Refining a nanobody against a bacterial PaaI family thioesterase

The target is a bacterial PaaI family thioesterase.

Target sequence: MVAVESGRIRMRLSLRPEHLAPNGFLHAAVMITLADTACGYGALANLPQGASNFTTVELKCNFLGTARDGAIACDATPVHLGRSTQVWDAEVRDEASGQRLAMFRCTQLVLWPRS

Starting nanobody, numbered sequentially along the chain: QVQLQESGGGLVQAGGSLRLSCAASERISRFASVGWFRQGPGKEREFAAAIIIVNGRTYYADSVKGRFTISRDNDKNTVYLQMNSLKPDDTAVYYCAAEPNIQLDLEFKEEDMDYWGQGTQVTVSS

Structure prediction before any mutation:
Amino acid sequence: MVAVESGRIRMRLSLRPEHLAPNGFLHAAVMITLADTACGYGALANLPQGASNFTTVELKCNFLGTARDGAIACDATPVHLGRSTQVWDAEVRDEASGQRLAMFRCTQLVLWPRS
Amino acid sequence: QVQLQESGGGLVQAGGSLRLSCAASERISRFASVGWFRQGPGKEREFAAAIIIVNGRTYYADSVKGRFTISRDNDKNTVYLQMNSLKPDDTAVYYCAAEPNIQLDLEFKEEDMDYWGQGTQVTVSS
């Protein structure tokens, strides 16, 4: 049902002053954390039957904008749900304006029990 | 329009148990989380329990850990709160609430909930 169709994950973070870098821009790492976490929820929800977990082997993030207050939102969607690997895309946006702040892609290695 | 309807409240003796239900008018899979808040007499409404729909992970306020269990039944579009070992301090109106996004900090805040039920009264007698 949902796992077959998508496994799409929506996440959000209300911004606080500690999320801003000393220069006043949103910390790049905060956006990465949001996107990576969203993809992780997706990967766990879409593990092949018999798999035990996943681990991230690669990620890339392109930063296209910033936000200083309000909230940022992230939508993660699967690109590839294989037996050995999964690829996930995520977008981070300013919740109020809809402005795209980051594009994110990661590759997950599917982990299987030894036996 | 999304509707949340609580049921199962009532009067119970201290040490007793109650099970609350929250029925949704739509599939609960459309929500990121569903949870319970409560408001005791003269107190602010506070978080009690929540469940992340996509993976079933549960979260509890310290005051209810070990005594309350949140669960879901996707087929019935219903979330449950099993309340055991009830205390007079648990007396409150219990509200079901739902939000469309998983919060990164996993703080279940009243202001992040888009949908609310009308509440059900739980009274725990001494």
């Amino acid at each position: 049902m949902v796992a077959v169709e998508s496994g799409r994950i929506r996440m959000r973070l209300s911004l606080r002053p500690e999320h801003l870098a000393p220069n006043g821009f949103l910390h790049a790492a905060v956006m990465i954390t949001l996107a990576d976490t969203a993809c992780g929820y997706g990967a766990l929800a879409n593990l092949p039957q018999g798999a035990s977990n996943f681990t991230t082997v690669e990620l890339k993030c392109n930063f296209l904008g910033t936000a200083r207050d309000g909230a940022i939102a992230c939508d993660a969607t699967p690109v590839h749900l294989g037996r050995s690997t999964q690829v996930w895309d995520a977008e981070v946006r300013d919740e109020a304006s809809g402005q795209r702040l980051a594009m994110f892609r990661c590759t997950q290695l599917v982990l299987w029990p030894r036996s | 329009q999304v509707q949340l309807q609580e049921s199962g409240g009532g009067l119970v003796q201290a040490g007793g148990s109650l099970r609350l239900s929250c029925a949704a008018s739509e599939r609960i899979s459309r929500f990121a989380s569903v949870g319970w808040f409560r408001q005791g007499p003269g107190k602010e409404r506070e978080f009690a329990a929540a469940i992340i729909i996509v993976n079933g992970r549960t979260y509890y306020a310290d005051s209810v850990k070990g005594r309350f269990t949140i669960s879901r039944d996707n087929d019935k579009n219903t979330v449950y709160l099993q309340m055991n070992s009830l205390k007079p301090d648990d007396t409150a109106v219990y509200y079901c609430a739902a939000e469309p996004n998983i919060q990164l900090d996993l703080e279940f805040k009243e202001e992040d909930m888009d949908y609310w039920g009308q509440g059900t009264q739980v009274t725990v007698s001494s």

All structures and outcomes here come from a prediction model rather than from measurement, and real binding may differ.

The first step, Lys109Arg in the nanobody's CDR3, was favored by the calculation and became the reference, the best design so far. The lysine had sat near the target's Arg16, and the arginine lay near the target's Arg12 instead. One like-charge pairing replaced another, so these contacts do not explain the gain.

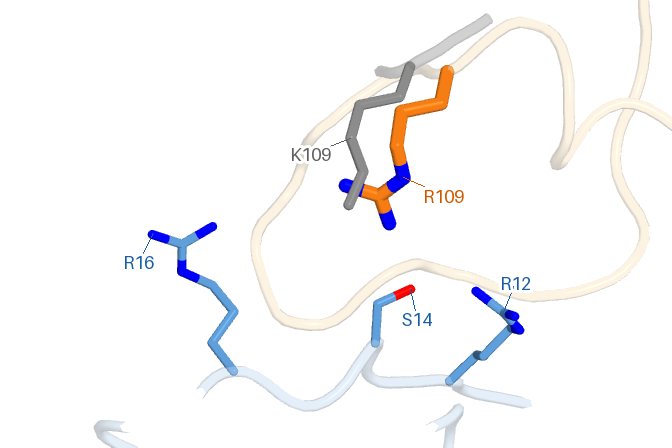
Lys109Arg beside target Arg12, Ser14 and Arg16, with the old side chain gray, the new one orange and target residues blue. The close-ups each come from a single predicted structure, whose polar contacts are dashed; the text counts only contacts that most of the models share.

Arg30Asn/Asn55Ser came out level with the reference in silico and was not kept. In CDR1, Arg30 had only grazed the target's Glu5 and Arg10, and asparagine made no lasting contact. In CDR2, serine lay against the target's Tyr41 just as Asn55 had, so little changed at the interface.

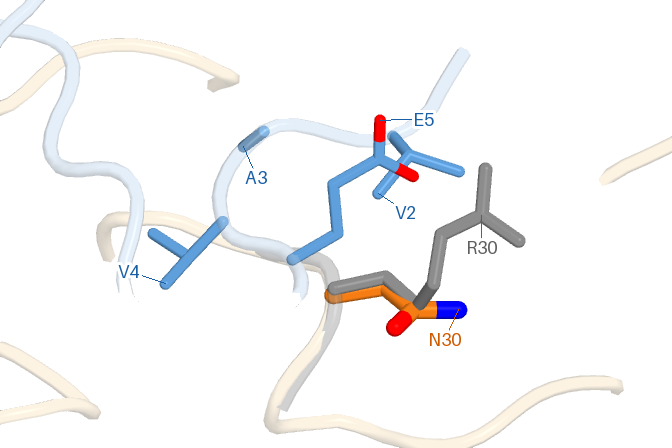
Arg30Asn with target Val2, Ala3, Val4 and Glu5.

Gln103Ser gave a far poorer predicted binder. This CDR3 glutamine had rested against the target's Arg12, whereas serine only brushed Met11 and Arg12. Serine is probably too short to cover the long arginine side chain, and the size of the loss suggests that this packing matters.

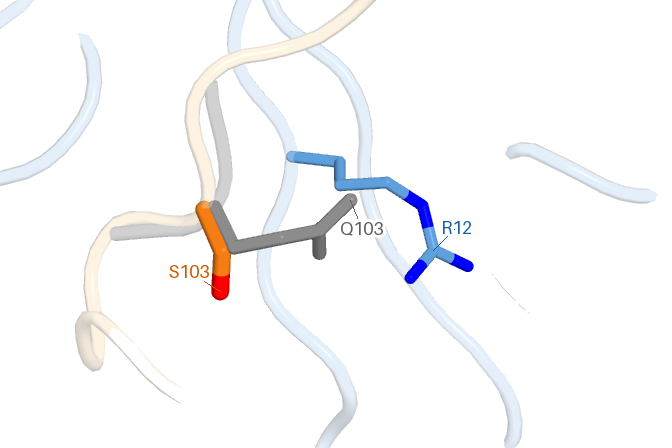
Gln103Ser next to target Arg12.

The CDR2 pair Val54Met/Asn55Tyr was strongly disfavored by the calculation. Val54 had touched the target's Ile9 and Tyr41, and Asn55 had also met Tyr41. After the swaps, the model could not place the nanobody reliably. Two larger side chains may have crowded this spot, though neither can be blamed individually.

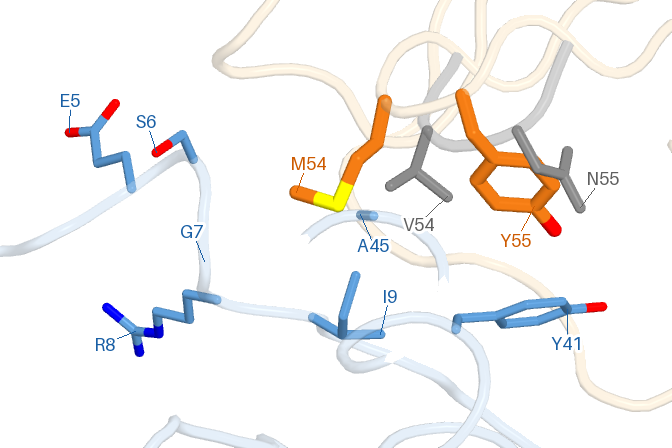
Val54Met/Asn55Tyr near target Glu5 through Ile9, Tyr41 and Ala45.

Asn55Thr/Ile102Leu/Asp112Ser underperformed badly in silico. In the reference, CDR3's Ile102 made backbone hydrogen bonds with the target's strand at Arg10 and Arg12, while its side chain lay against Met11 and Tyr41. Asp112, in the same loop, formed a salt bridge with Arg12, and Asn55 touched Tyr41. The variant had no dependable binding geometry. Serine cannot make a salt bridge, and leucine is less suited to strand conformations than isoleucine, so either could have contributed.

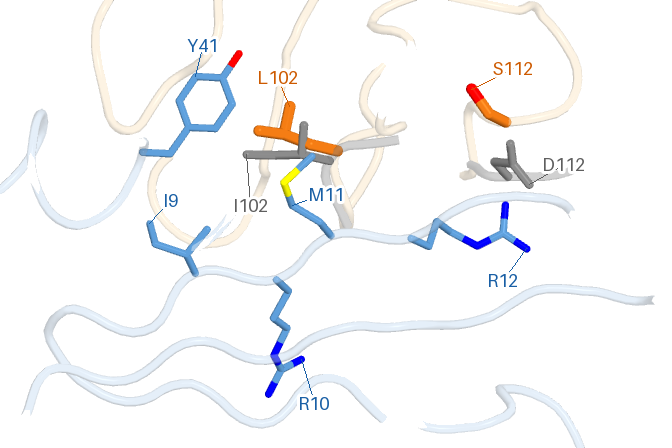
Ile102Leu/Asp112Ser with target Ile9 through Arg12 and Tyr41.

With Ile52Met in CDR2, predicted binding stayed about the same, and the reference stood. Methionine settled against the target's Tyr41, which isoleucine had hardly reached, but the nanobody's Val54 and Asn55 lost their contacts with that ring. The gain and the losses apparently cancelled.

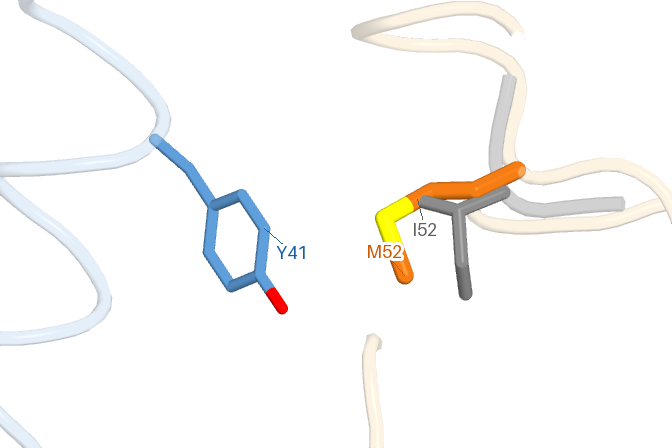
Ile52Met beside target Tyr41.

Asn55Ser on its own was neither favored nor disfavored by the calculation and was set aside. Serine again kept the contact with the target's Tyr41, which suggests that the asparagine amide is not needed there.

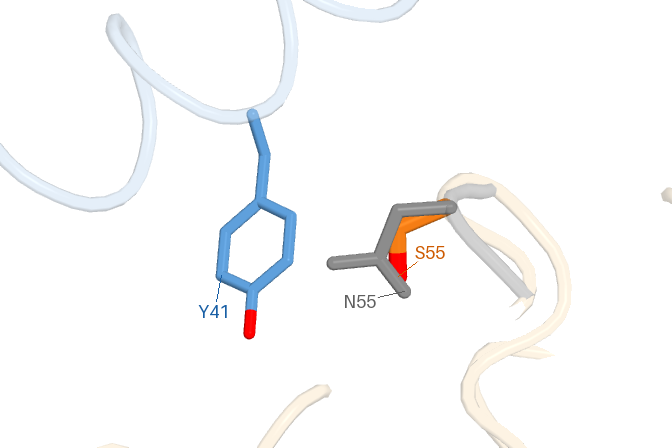
Asn55Ser beside target Tyr41.

Arg30Asn alone also made no real difference in silico and was not retained. This time asparagine lay against the target's Val2 and Val4, replacing arginine's faint contacts with Glu5 and Arg10. That packing had been absent when the swap was paired with Asn55Ser, so it may be incidental.

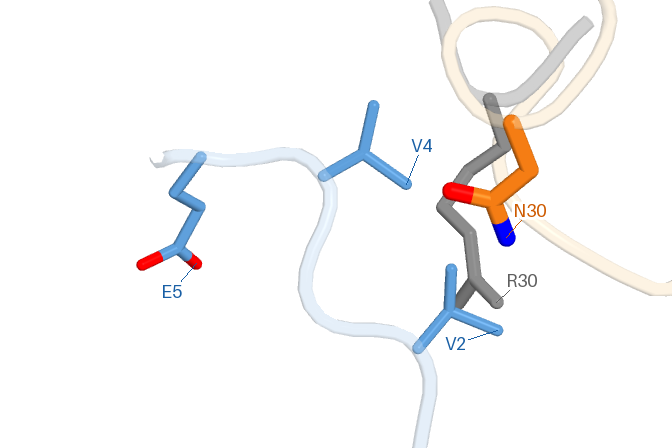
Arg30Asn with target Val2, Val4 and Glu5.

Arg27Val, another CDR1 swap, gave an equivalent predicted binder and left the reference in place. Arginine had leaned on the target's Met1, while valine had no regular partner. Chain ends are often mobile, which could be why the contact counted for so little.

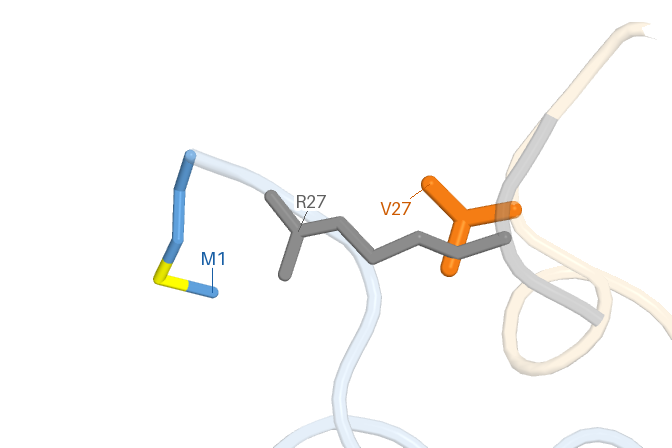
Arg27Val near target Met1.

The calculation heavily disfavored Leu104Phe/Asp105Ser/Asp112Thr, all in CDR3. Leu104 had nestled among the target's strand residues Met11 and Leu13 and helix residues Thr33, Leu34 and Thr37, with a backbone hydrogen bond to Arg12. Asp105 had only skimmed Leu13, and Asp112 had paired with Arg12. No trustworthy complex emerged after the swaps. A rigid phenyl ring may not fit the leucine's niche, but the loss of two acidic groups is another possible cause.

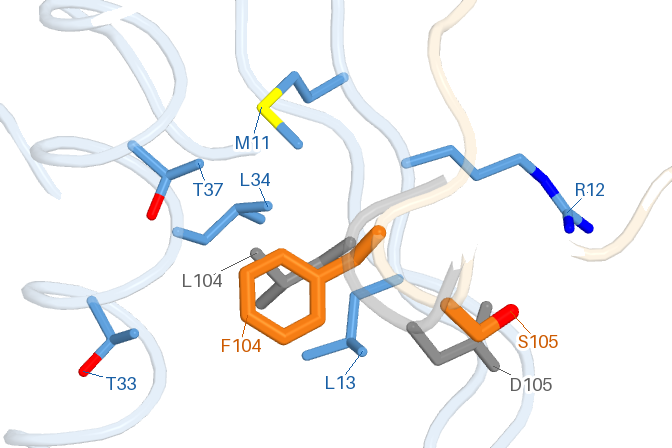
Leu104Phe/Asp105Ser with target Met11, Arg12, Leu13, Thr33, Leu34 and Thr37.

Pro100Leu/Asn101Tyr/Met113Phe, also in CDR3, outperformed the reference in silico and replaced it. Tyrosine kept Asn101's contacts with the target's Arg10, Met11 and Arg12 and reached further, to Ala73. Position 100 only grazed Arg10 before and after, position 113 stayed off the target, and the nanobody's Val54 lost touch with Tyr41. An aromatic ring lies well against arginines, making tyrosine the likeliest contributor, although the other swaps could have helped by shaping the loop.

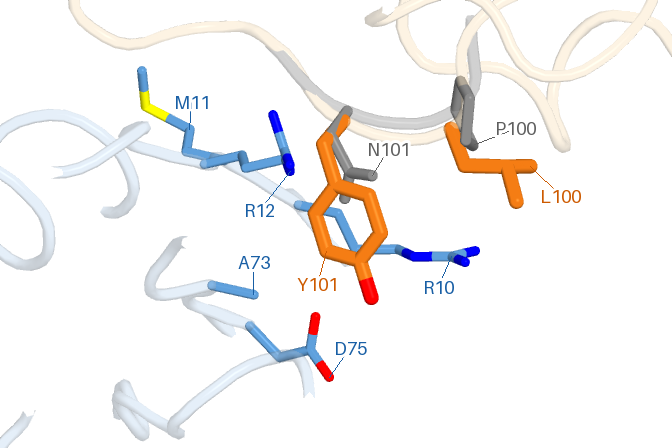
Pro100Leu/Asn101Tyr with target Arg10, Met11, Arg12, Ala73 and Asp75.

Leu104Arg/Leu106Tyr/Asp112Glu was a much poorer predicted binder. The model found no convincing arrangement, so Leu104's packing, Leu106's light touch on the target's Tyr41 and Asp112's salt bridge had no counterparts to compare. Arginine would put a charge into a largely nonpolar niche, which is costly. Still, both steps that altered Leu104 also altered Asp112, so their effects cannot be separated.

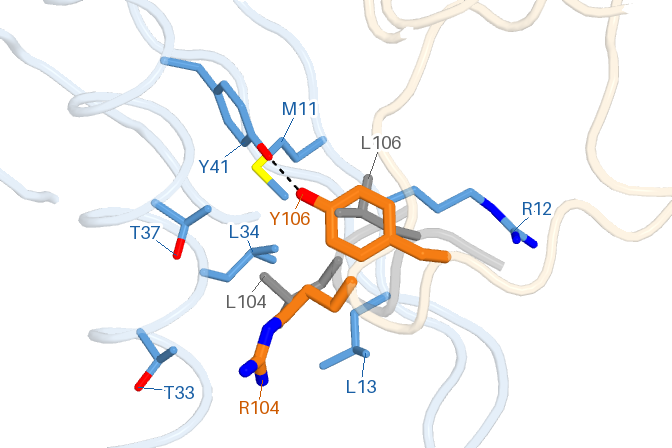
Leu104Arg/Leu106Tyr with target Met11, Arg12, Leu13, Thr33, Leu34, Thr37 and Tyr41.

Next came Leu106Val/Asp112Ser, which underperformed in silico. Valine brushed the target's Tyr41 much as leucine had, while Ser112 lost the salt bridge to Arg12 and found nothing in its place. The missing charge pair is the most plausible cause, though the valine may have played a part.

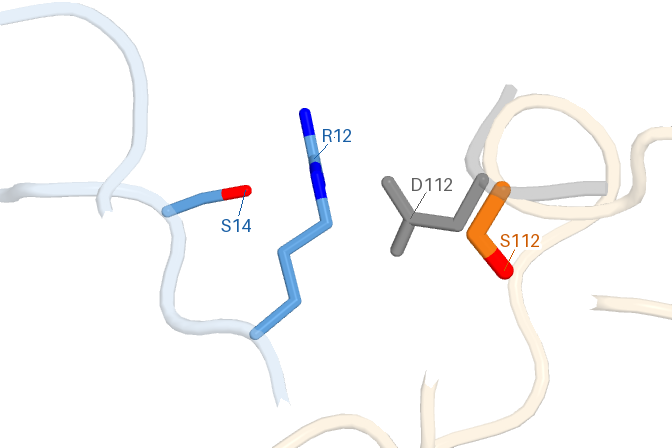
Asp112Ser near target Arg12 and Ser14.

The calculation was indifferent to Ile28Leu, and it was not adopted. Neither side chain at this CDR1 position made lasting contact with the target. The nanobody's Leu104 lost its contact with the target's Thr33, apparently at little cost.

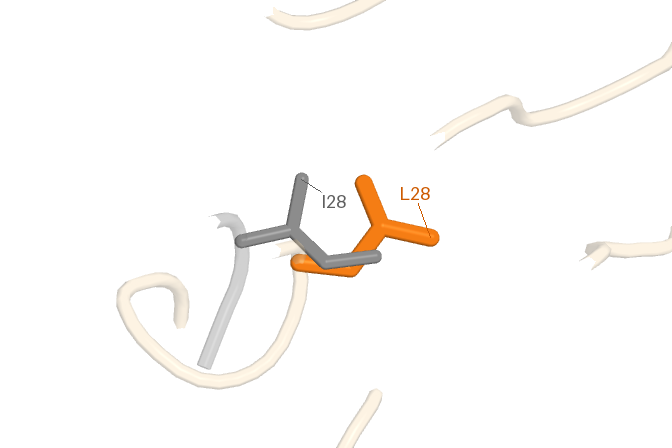
Ile28Leu, with no target residue close enough to be drawn.

Arg57Asn/Leu100Asp was a better predicted binder and became the new reference. Position 57 in CDR2 stayed clear of the target, and Asp100 only skimmed the target's Arg10, as leucine had, so direct contacts do not account for the gain. Both swaps make the nanobody more negative, which may suit a surface bearing Arg10 and Arg12.

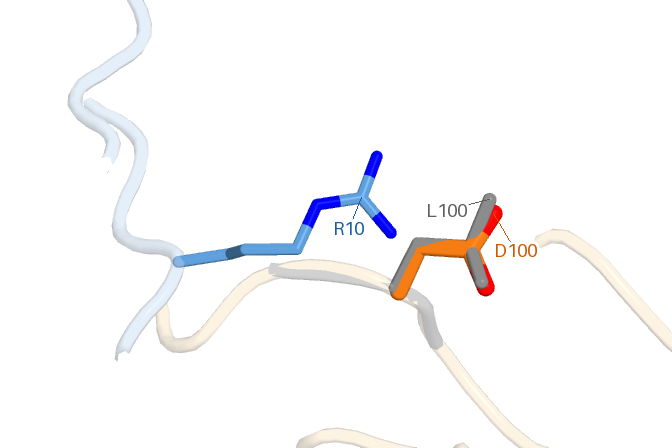
Leu100Asp near target Arg10.

Val54Ile/Tyr101Glu/Leu106Met was disfavored by the calculation. In the reference, Tyr101 also hydrogen-bonded to the target's Arg10. Glutamate formed a salt bridge there and still lay along Arg10, Met11 and Arg12, but it lost Ala73 and came near the target's negatively charged Glu95. Position 54 moved from the target's Ile9 to Tyr41 and Ala45, and position 106 remained marginal. Elsewhere on the nanobody, Asp105 gained contact with the target's Leu13, and Arg109 approached the like-charged Arg12. The new salt bridge may not have repaid the lost ring and added repulsion, though no swap was isolated.

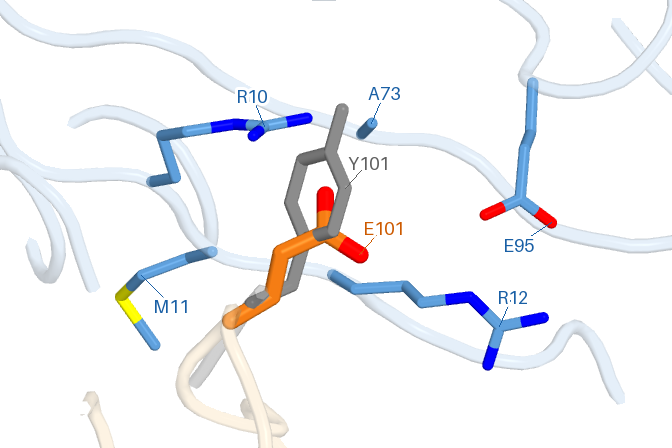
Tyr101Glu with target Arg10, Met11, Arg12, Ala73 and Glu95.

Ile102Val underperformed the reference by a wide margin in silico. Valine preserved the backbone hydrogen bonds to the target's Arg10 and Arg12 and the contact with Met11, but no longer reached Tyr41. The nanobody's Asn55 also lost Tyr41, Leu104 lost Met11, and Tyr101 moved its hydrogen bond from Arg10 to the target's Asp75. Removing a single carbon seems to have loosened the surrounding packing, even with the backbone pairing intact.

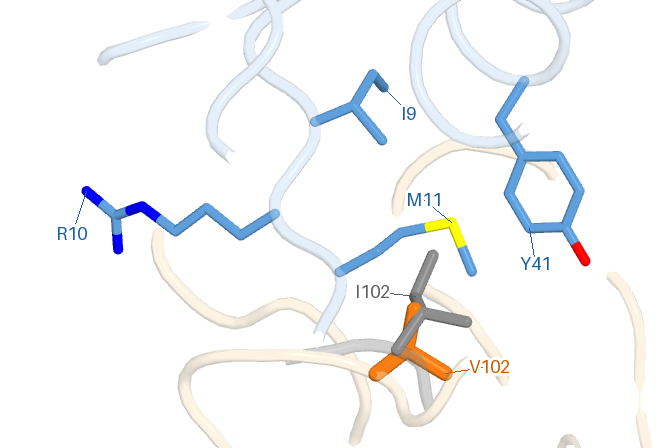
Ile102Val with target Ile9, Arg10, Met11 and Tyr41.

The best design overall was therefore the reference established by Arg57Asn/Leu100Asp. Relative to the start it carried Arg57Asn/Pro100Asp/Asn101Tyr/Lys109Arg/Met113Phe, and it was a far better predicted binder, with a confidently modelled interface.

Final sequence: QVQLQESGGGLVQAGGSLRLSCAASERISRFASVGWFRQGPGKEREFAAAIIIVNGNTYYADSVKGRFTISRDNDKNTVYLQMNSLKPDDTAVYYCAAEDYIQLDLEFREEDFDYWGQGTQVTVSS

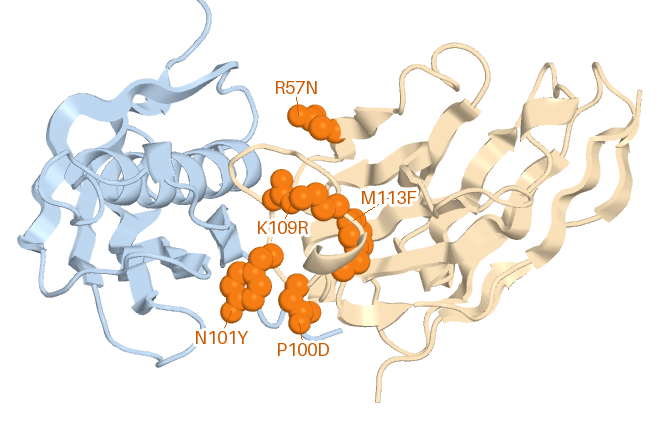
The final complex, with the target pale blue, the nanobody pale orange and side chains that differ from the start shown as orange spheres.

The predictions favor a CDR3 that pairs its backbone with the target's strand at Arg10 and Arg12, with nanobody positions 101 to 104 carrying the interface. The clearest preferences, each from a single swap, are isoleucine at 102, long enough to span the target's Met11 and Tyr41, and glutamine at 103, covering Arg12. Evidence from combined swaps supports tyrosine at 101, reaching Ala73, leucine at 104, in the niche between strand and helix, and aspartate at 112, paired with Arg12. In CDR2, modest side chains at 54 and 55 suit the target's Ile9 and Tyr41, while the CDR1 swaps mattered little. The calculations argue against shortening 102 or 103. Less certainly, they also argue against bulk or charge at 104, enlarging 54 and 55 together, trading the ring at 101 for an acid, and giving up the salt bridge at 112.